Reshaping a minibinder against a bacterial methionine sulfoxide reductase

A tyrosine, set between an isoleucine and a proline on a loop, is the most distinctive residue of this site on a bacterial peptide-methionine (R)-S-oxide reductase. The starting binder, 75 residues long, laid its strands and loops against it. All structures here were computed, and every verdict on binding is a prediction from a modelled interface, not a measurement.

Target sequence: MKRRTFMGLGAATAFLGGASVYALADSSEGEFEIMKSEEEWRKILTEEQFAVMRKEATERAFTSPLNDEKREGIFHCAACDLPLFSSEAKFDSGTGWPSFYEPLPDAVGYKTDFKLIYPRKEEHCSRCGGHLGHVFNDGPQPTGKRHCINGVALAFKPGETA

Starting binder: QKKLKLKLSELEYYEEGYDEGSKYAMKAKGKKGIVYILYNPKTDKYKYMIFNGDVDWKPANSYEEIIKVAKKEVQ

Backbone model:
Amino acid sequence: MKRRTFMGLGAATAFLGGASVYALADSSEGEFEIMKSEEEWRKILTEEQFAVMRKEATERAFTSPLNDEKREGIFHCAACDLPLFSSEAKFDSGTGWPSFYEPLPDAVGYKTDFKLIYPRKEEHCSRCGGHLGHVFNDGPQPTGKRHCINGVALAFKPGETA
Amino acid sequence: QKKLKLKLSELEYYEEGYDEGSKYAMKAKGKKGIVYILYNPKTDKYKYMIFNGDVDWKPANSYEEIIKVAKKEVQ
């Protein structure tokens, strides 16, 4: 059958680069463990969460209650509940968004975005691809990084340890 | 003669917190790439990036230092 041939045989092999292009496209689509349609995400997320996490909007500075969150615990992805940041890494950046000097292991992925005149490093949940914010090199020790995260993309669980 | 064309832009300036408060962004395009420059007039400090697909800002002590690097890397 031609379709099985495309998946496992000469078309893919004969197009080592070309079959890789189609596999890369599938890899792009299947990059995340959790993949849902926009309609499905709208049923799970609030309007503001959807705008931030699926459409890469930025919440208004100084509006998140998580800016003032000082308790020990773990910040999870609001969409898929993946643990993302420990309170141990949280600091007050003065920027009006929750800020962390490092994520939990394997919690986040990155891409470059060009929404400003200069490029920034976008940061998203590694499990569901939900947009979280951006990372900058102006953060504190020990990492020198500032993970500037939209509070609506986070759910805080006090008393939890990673 | 071989001037990099700079495009000046103002950024929103954050008065407090970390070095997000850069007031001015500039970019210049050469044959091999783009240099991005941020300047904070409160601190008189620069940072720059020769963009190669990764976002990695580097400090600089002066505008002239950045232009020397940019002539090597983006010209």
């Amino acid at each position: 059958m031609k379709r099985r041939t495309f998946m496992g045989l000469g078309a893919a092999t004969a197009f080592l680069g070309g079959a890789s292009v189609y596999a890369l496209a599938d890899s792009s689509e299947g990059e995340f463990e959790i993949m849902k349609s926009e309609e499905e995400w709208r049923k799970i997320l609030t309007e503001e969460q959807f705008a931030v996490m699926r459409k890469e909007a930025t919440e208004r500075a100084f509006t998140s209650p998580l800016n003032d969150e000082k308790r020990e615990g773990i910040f999870h992805c609001a969409a898929c509940d993946l643990p993302l940041f420990s309170s141990e890494a949280k600091f007050d950046s003065g920027t009006g968004w929750p800020s962390f000097y490092e994520p939990l292991p394997d919690a986040v992925g990155y891409k470059t975005d060009f929404k400003l005149i200069y490029p920034r490093k976008e940061e998203h949940c590694s499990r569901c691809g939900g947009h979280l914010g951006h990372v900058f090199n102006d953060g504190p020790q020990p990492t020198g990084k500032r993970h500037c995260i939209n509070g609506v993309a986070l759910a805080f669980k006090p008393g939890e340890t990673a | 003669q071989k001037k990099l064309k700079l495009k000046l832009s103002e950024l929103e300036y954050y008065e407090e917190g970390y070095d997000e408060g850069s007031k001015y962004a500039m970019k210049a395009k050469g044959k091999k790439g783009i240099v991005y420059i941020l300047y904070n007039p409160k601190t008189d400090k620069y940072k720059y990036m020769i963009f190669n697909g990764d976002v990695d800002w580097k400090p600089a002590n002066s505008y002239e230092e950045i232009i020397k690097v940019a002539k090597k890397e983006v010209q």

Each design was compared with the parent, the best binder up to that point. Swaps always refer to binder residues.

The first design was E16H/Y36M/L38I. On the binder's third strand, Y36 lay against the target's Y118 and P119 and L38 against Y118, while E16 had no lasting contact. It came out far behind in the prediction and could not be placed reliably. Changing two neighbors of Y118 together may have spoiled the fit around that ring.

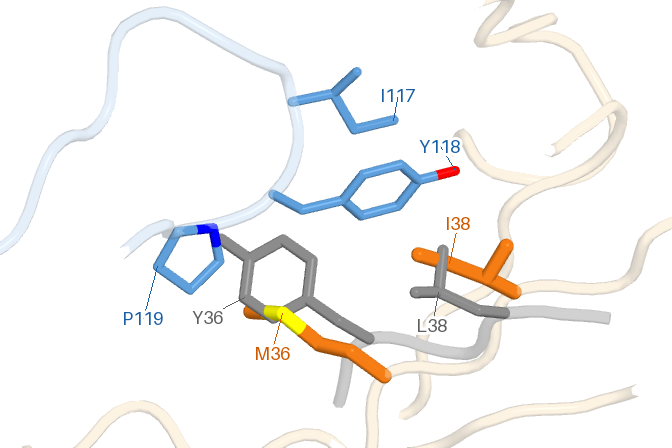
Y36M and L38I near the target's I117, Y118 and P119, with old side chains gray, new ones orange and target residues blue. Here and below, any dashes link polar atoms that lie close in one sampled model; the description keeps to bonds found in a majority of the models.

E20R/K27L replaced a loop glutamate, which touched the target's F136 and hydrogen-bonded through its backbone to D138, and a strand lysine resting on I117. Predicted binding was much worse, with no dependable pose. Arginine might have been expected to relieve the like-charge pairing with D138, but no benefit showed in this combination.

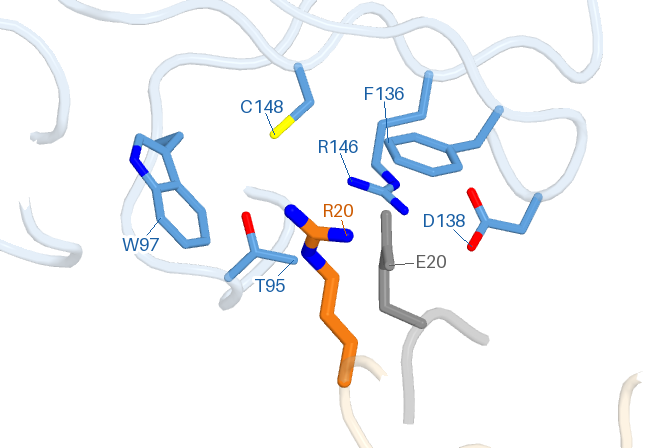
E20R, laid onto the parent's pose, near the target's W97, F136, D138 and R146.

L38F, on its own, enlarged the leucine beside the target's Y118. The design fell behind in the prediction, and its position on the target was uncertain. A rigid ring probably fitted this space less well than leucine.

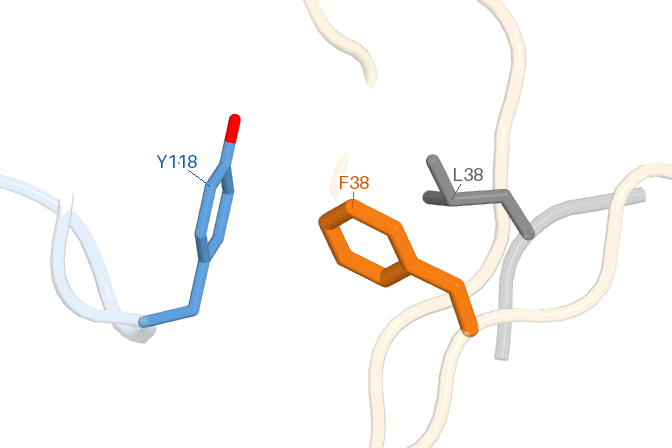
L38F beside the target's Y118.

Y36H put a smaller ring where tyrosine met the target's Y118 and P119. It was predicted to bind worse. Histidine still reached both residues, although the binder shifted, so the cost may have come from a smaller, more polar surface.

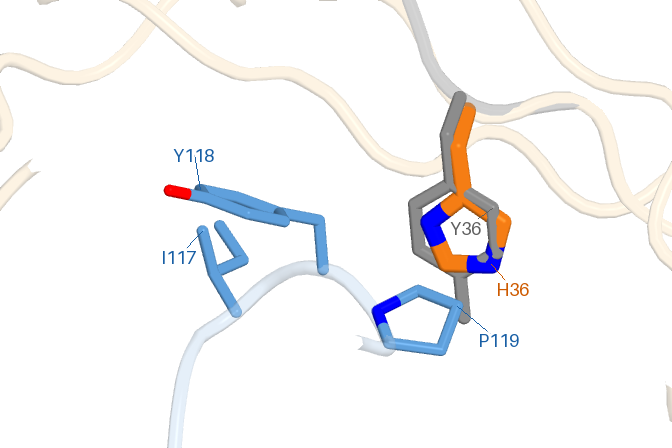
Y36H with the target's I117, Y118 and P119.

On the second strand, A25R/K27T changed the alanine against the target's Y118 and the lysine against I117. The prediction put it far behind, without a trustworthy pose. A long, charged arginine could have crowded Y118, though the threonine may share the blame.

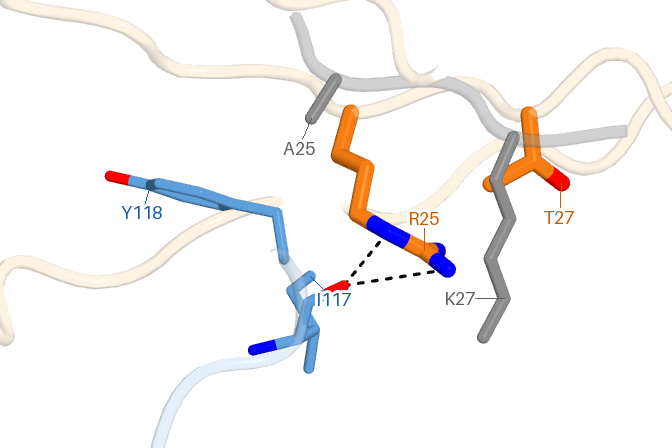
A25R and K27T by the target's I117 and Y118.

A25L/F51W enlarged that same alanine along with a loop phenylalanine that touched the target's T112, F114 and P119. This design was predicted to bind worse and found no convincing placement. Limited room at position 25 would fit both this result and the previous one, but neither tested it alone.

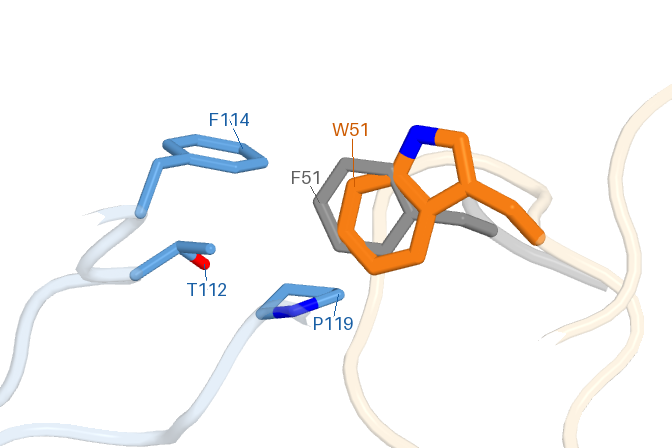
F51W near the target's T112, F114 and P119.

E20W/Y36M altered the binder's contact with F136 and D138 together with its tyrosine on Y118 and P119. It came out far behind in the prediction. No reliable complex emerged, leaving open whether the added bulk at 20 or the lost ring at 36 mattered more.

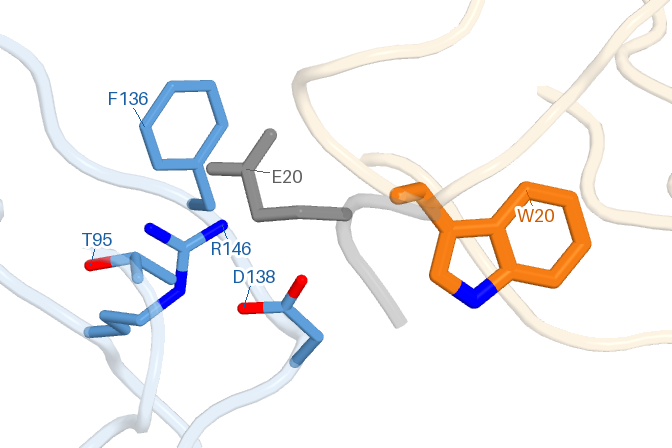
E20W near the target's T95, F136, D138 and R146.

Y18I replaced a first-strand tyrosine that had no regular partner on the target. Predicted binding was about level, and the parent stayed. The binder shifted and I18 met the target's W97, a nonpolar contact that brought no net gain.

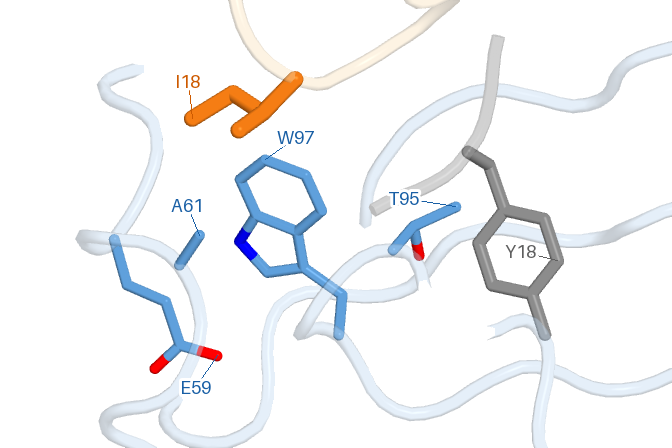
Y18I, with the old binder laid onto the new pose, near the target's E59, A61, T95 and W97.

S9M/L38F paired a swap at a loop serine, free of steady contacts, with another try of phenylalanine for the leucine on Y118. The pair came out behind in the prediction. M9 found no partner, while F38 touched Y118 in a shifted pose. As L38F had also lost alone, it was the likelier cause.

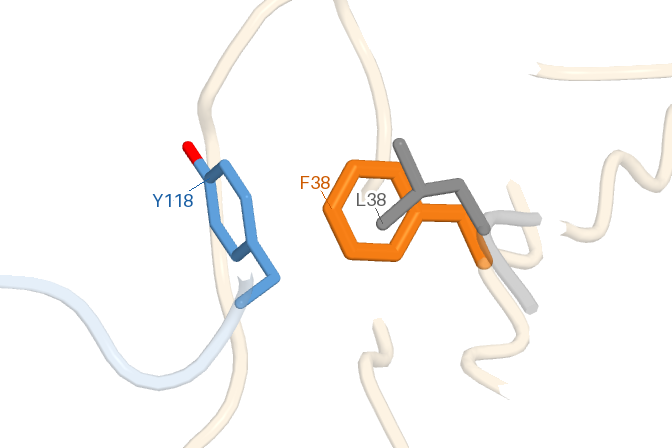
L38F with the target's Y118.

S9N/L11E/F51E changed two loop residues without stable contacts and the phenylalanine on the target's T112, F114 and P119. It was predicted to bind far worse, and its pose was unresolved. A carboxylate would be a poor match for the nonpolar faces of F114 and P119, which makes F51E the natural suspect.

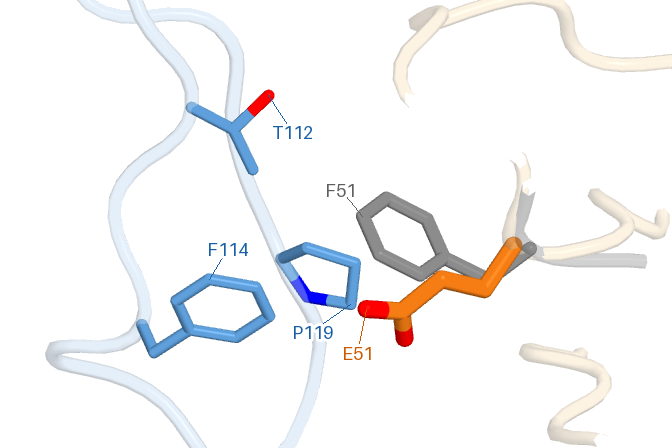
F51E, laid onto the parent's pose, by the target's T112, F114 and P119.

E20W/F51I swapped the glutamate by the target's F136 and D138 and, again, the ring on T112, F114 and P119. The prediction left it far behind, with no credible placement. Both designs containing W20 had now fared badly, but each had also given up an aromatic residue next to P119.

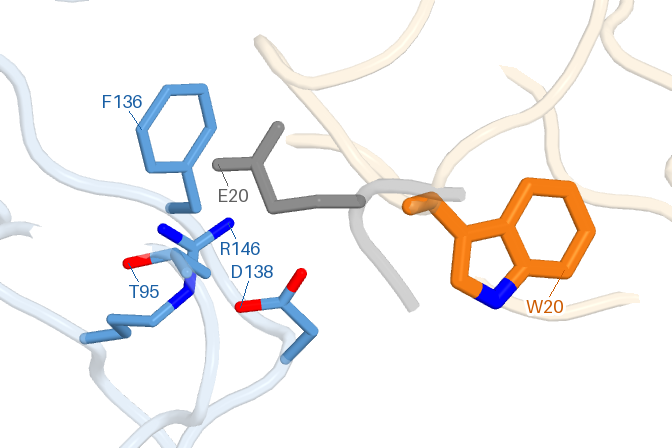
E20W beside the target's T95, F136, D138 and R146.

D19E/E20A lengthened an aspartate that only grazed the target's D138 and trimmed the glutamate on F136. The prediction was essentially unchanged, so the parent was retained. In a shifted pose, A20 lost contact and E19 took over both the F136 contact and the awkward closeness to D138. The binder's E16 gained a hydrogen bond to T58 and a salt bridge to R120. Gains and losses seem to have cancelled.

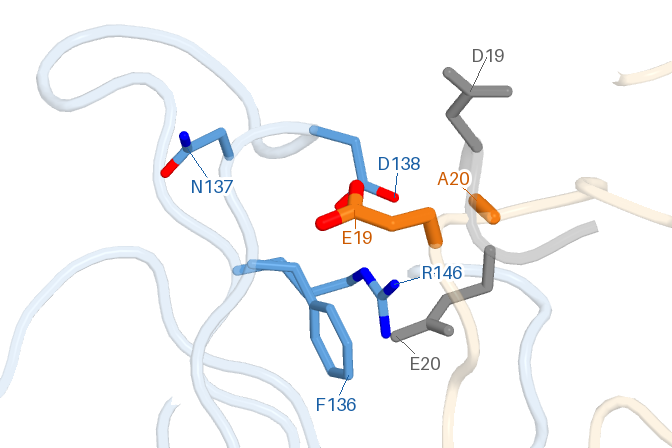
D19E and E20A, with the old binder laid onto the new pose, near the target's F136, N137, D138 and R146.

G21Y/K23N changed a loop glycine and a nearby strand lysine, neither in regular contact with the target. It came out ahead in the prediction and became the parent. The binder moved, with Y21 lying against the target's W97 and hydrogen-bonding to R120, and Y36 now reaching I117 too. N23 stayed out of contact. Tyrosine offers both an aromatic face and a hydroxyl, which plausibly suited this tryptophan and arginine, although it was not tested alone.

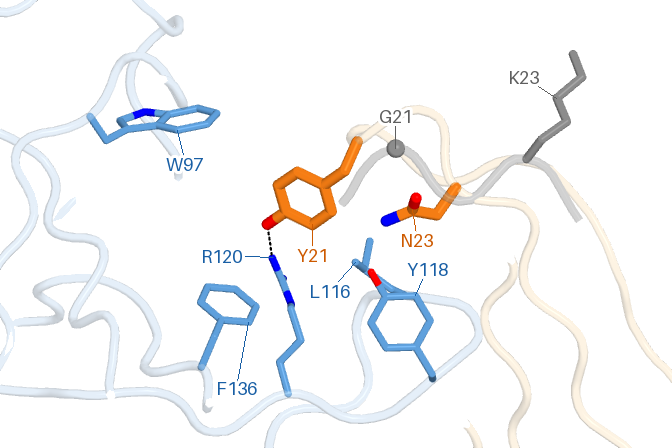
G21Y and K23N, with the old binder laid onto the new pose, and the target's W97, L116, Y118, R120 and F136.

G17K/Y21G replaced a glycine that brushed the target's I117 and removed the tyrosine on W97 and R120. Binding was predicted to be far worse. Neither new residue held a contact, and the binder shifted, its D19 losing a hydrogen bond and packing with Y118. New contacts from K47 to the target's D138 and from V55 to K121 did not compensate. This supported a role for Y21, though K17 may also have hurt.

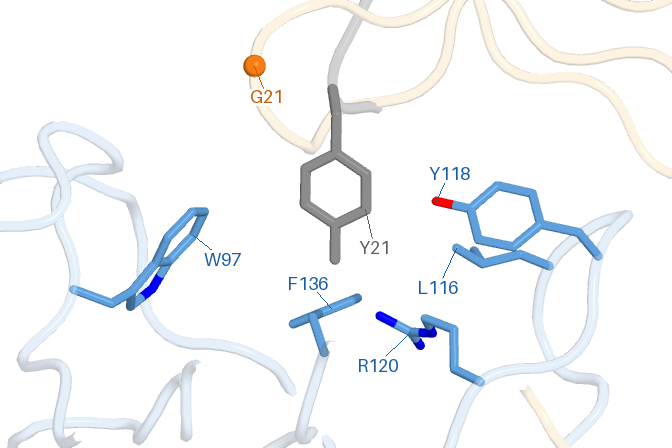
Y21G with the target's W97, L116, Y118, R120 and F136.

E20M was a single swap of the glutamate, which in this parent formed a salt bridge with the target's R120. The design was predicted to bind better and was carried forward. M20 settled against the target's T58 and L116. A flexible nonpolar chain apparently gained more there than the salt bridge had provided, perhaps because an exposed ion pair competes with water.

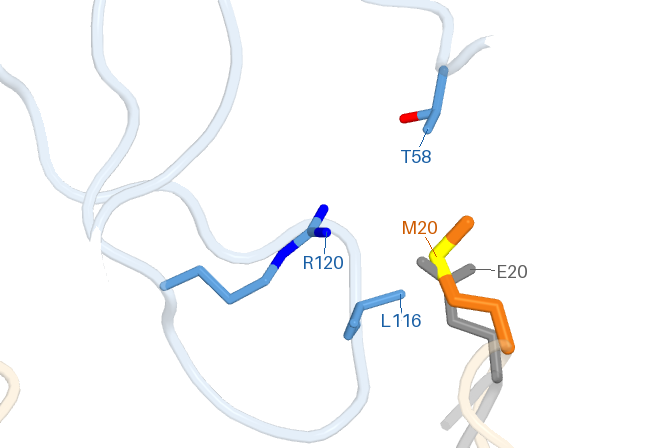
E20M among the target's T58, L116 and R120.

K3E/Y21I reversed a charge that had no steady partner and replaced the tyrosine on the target's W97 and R120. It fell behind in the prediction. E3 made no contact, I21 only skimmed W97, and M20 lost T58. Isoleucine has neither a ring nor a hydroxyl, so nonpolar character alone seemed insufficient at 21.

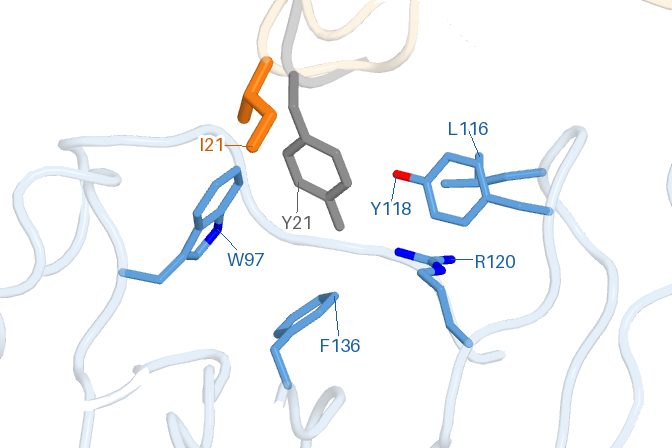
Y21I near the target's W97, L116, Y118, R120 and F136.

F51L/V55A shrank two loop residues, the phenylalanine on the target's F114 and P119 and the valine on P119 and R120. Predicted binding was worse. Neither replacement kept a steady contact, suggesting that this loop needed enough bulk to reach the target.

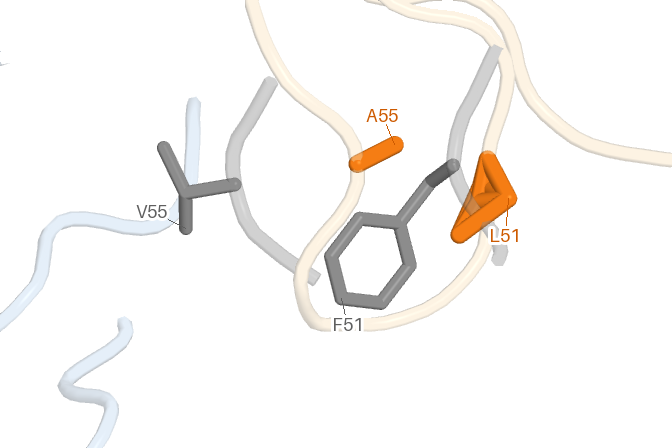
V55A and F51L, with the old binder laid onto the new pose and no target residue near enough to draw.

Y14F/F51W/W57F exchanged three aromatics. Y14 had no consistent contact, F51 touched the target's F114 and P119, and W57 lay on Y118 with a backbone hydrogen bond to N137. The design came out ahead in the prediction and became the parent. W51 and F57 kept those partners, F14 remained free, and the binder's K47 gained a salt bridge to D138. The broader ring at 51 may have helped, but no swap can be singled out, and F51W had lost earlier alongside A25L in a different parent.

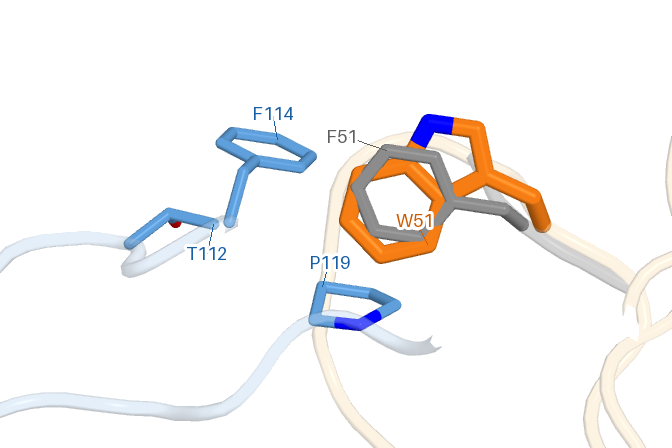
F51W with the target's T112, F114 and P119.

M20I/Y36H changed the methionine on the target's T58 and the tyrosine spanning I117, Y118 and P119. The prediction put it about even with the parent, which was kept. I20 still met T58, and H36 held Y118 and P119 but lost I117. The contacts do not explain why histidine was tolerated here after costing the starting binder.

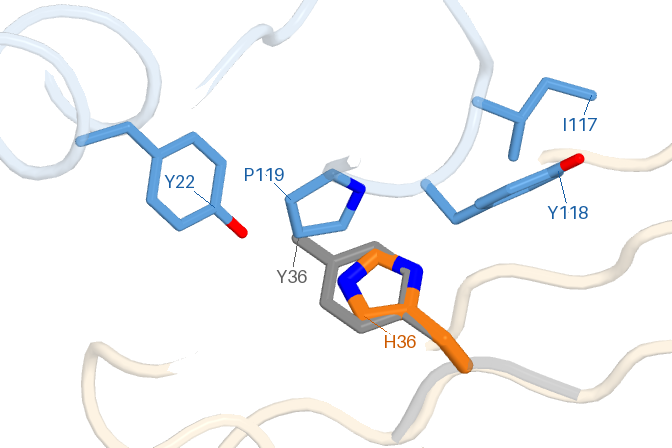
Y36H, with the old binder laid onto the new pose, near the target's Y22, I117, Y118 and P119.

The best design overall carried Y14F/E20M/G21Y/K23N/F51W/W57F. It was predicted to bind far better than the starting binder, with a confidently modelled interface.

Final binder: QKKLKLKLSELEYFEEGYDMYSNYAMKAKGKKGIVYILYNPKTDKYKYMIWNGDVDFKPANSYEEIIKVAKKEVQ

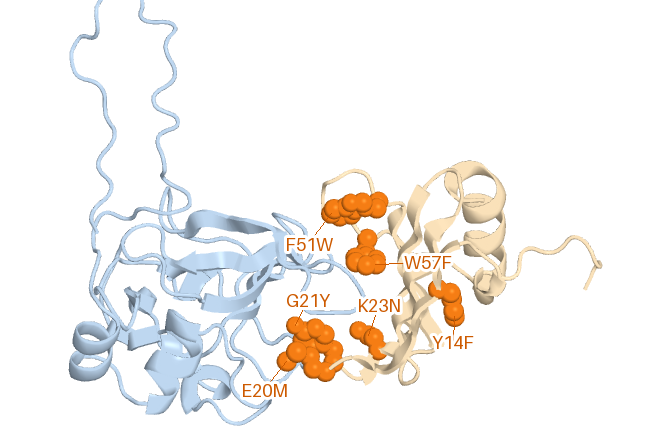
The whole final complex, with the target pale blue, the binder pale orange and side chains that differ from the start as orange spheres.

The predictions favor a binder that surrounds the target's I117, Y118 and P119 with closely fitted, mostly nonpolar side chains. In the best design these were A25, Y36, L38, M49 and F57, with E15 touching I117 and D19 hydrogen-bonding to Y118. Leucine was preferred to phenylalanine at 38, and tyrosine was the safest choice at 36, although histidine passed in one setting. Toward the target's F114, P119 and R120, the predictions favor a large aromatic at 51 with valine kept at 55.

They also favor tyrosine at 21, against the target's W97 and F136 and hydrogen-bonded to R120, beside a medium-sized nonpolar residue at 20 facing T58. The binder's K47 paired with D138, and D56 and the backbone of F57 bonded to N137, though these polar contacts were not tested in isolation. On evidence mostly from combined swaps, the predictions argue against arginine or tryptophan at 20, glycine or isoleucine at 21, bulk at 25, methionine at 36, and acidic or smaller aliphatic residues at 51.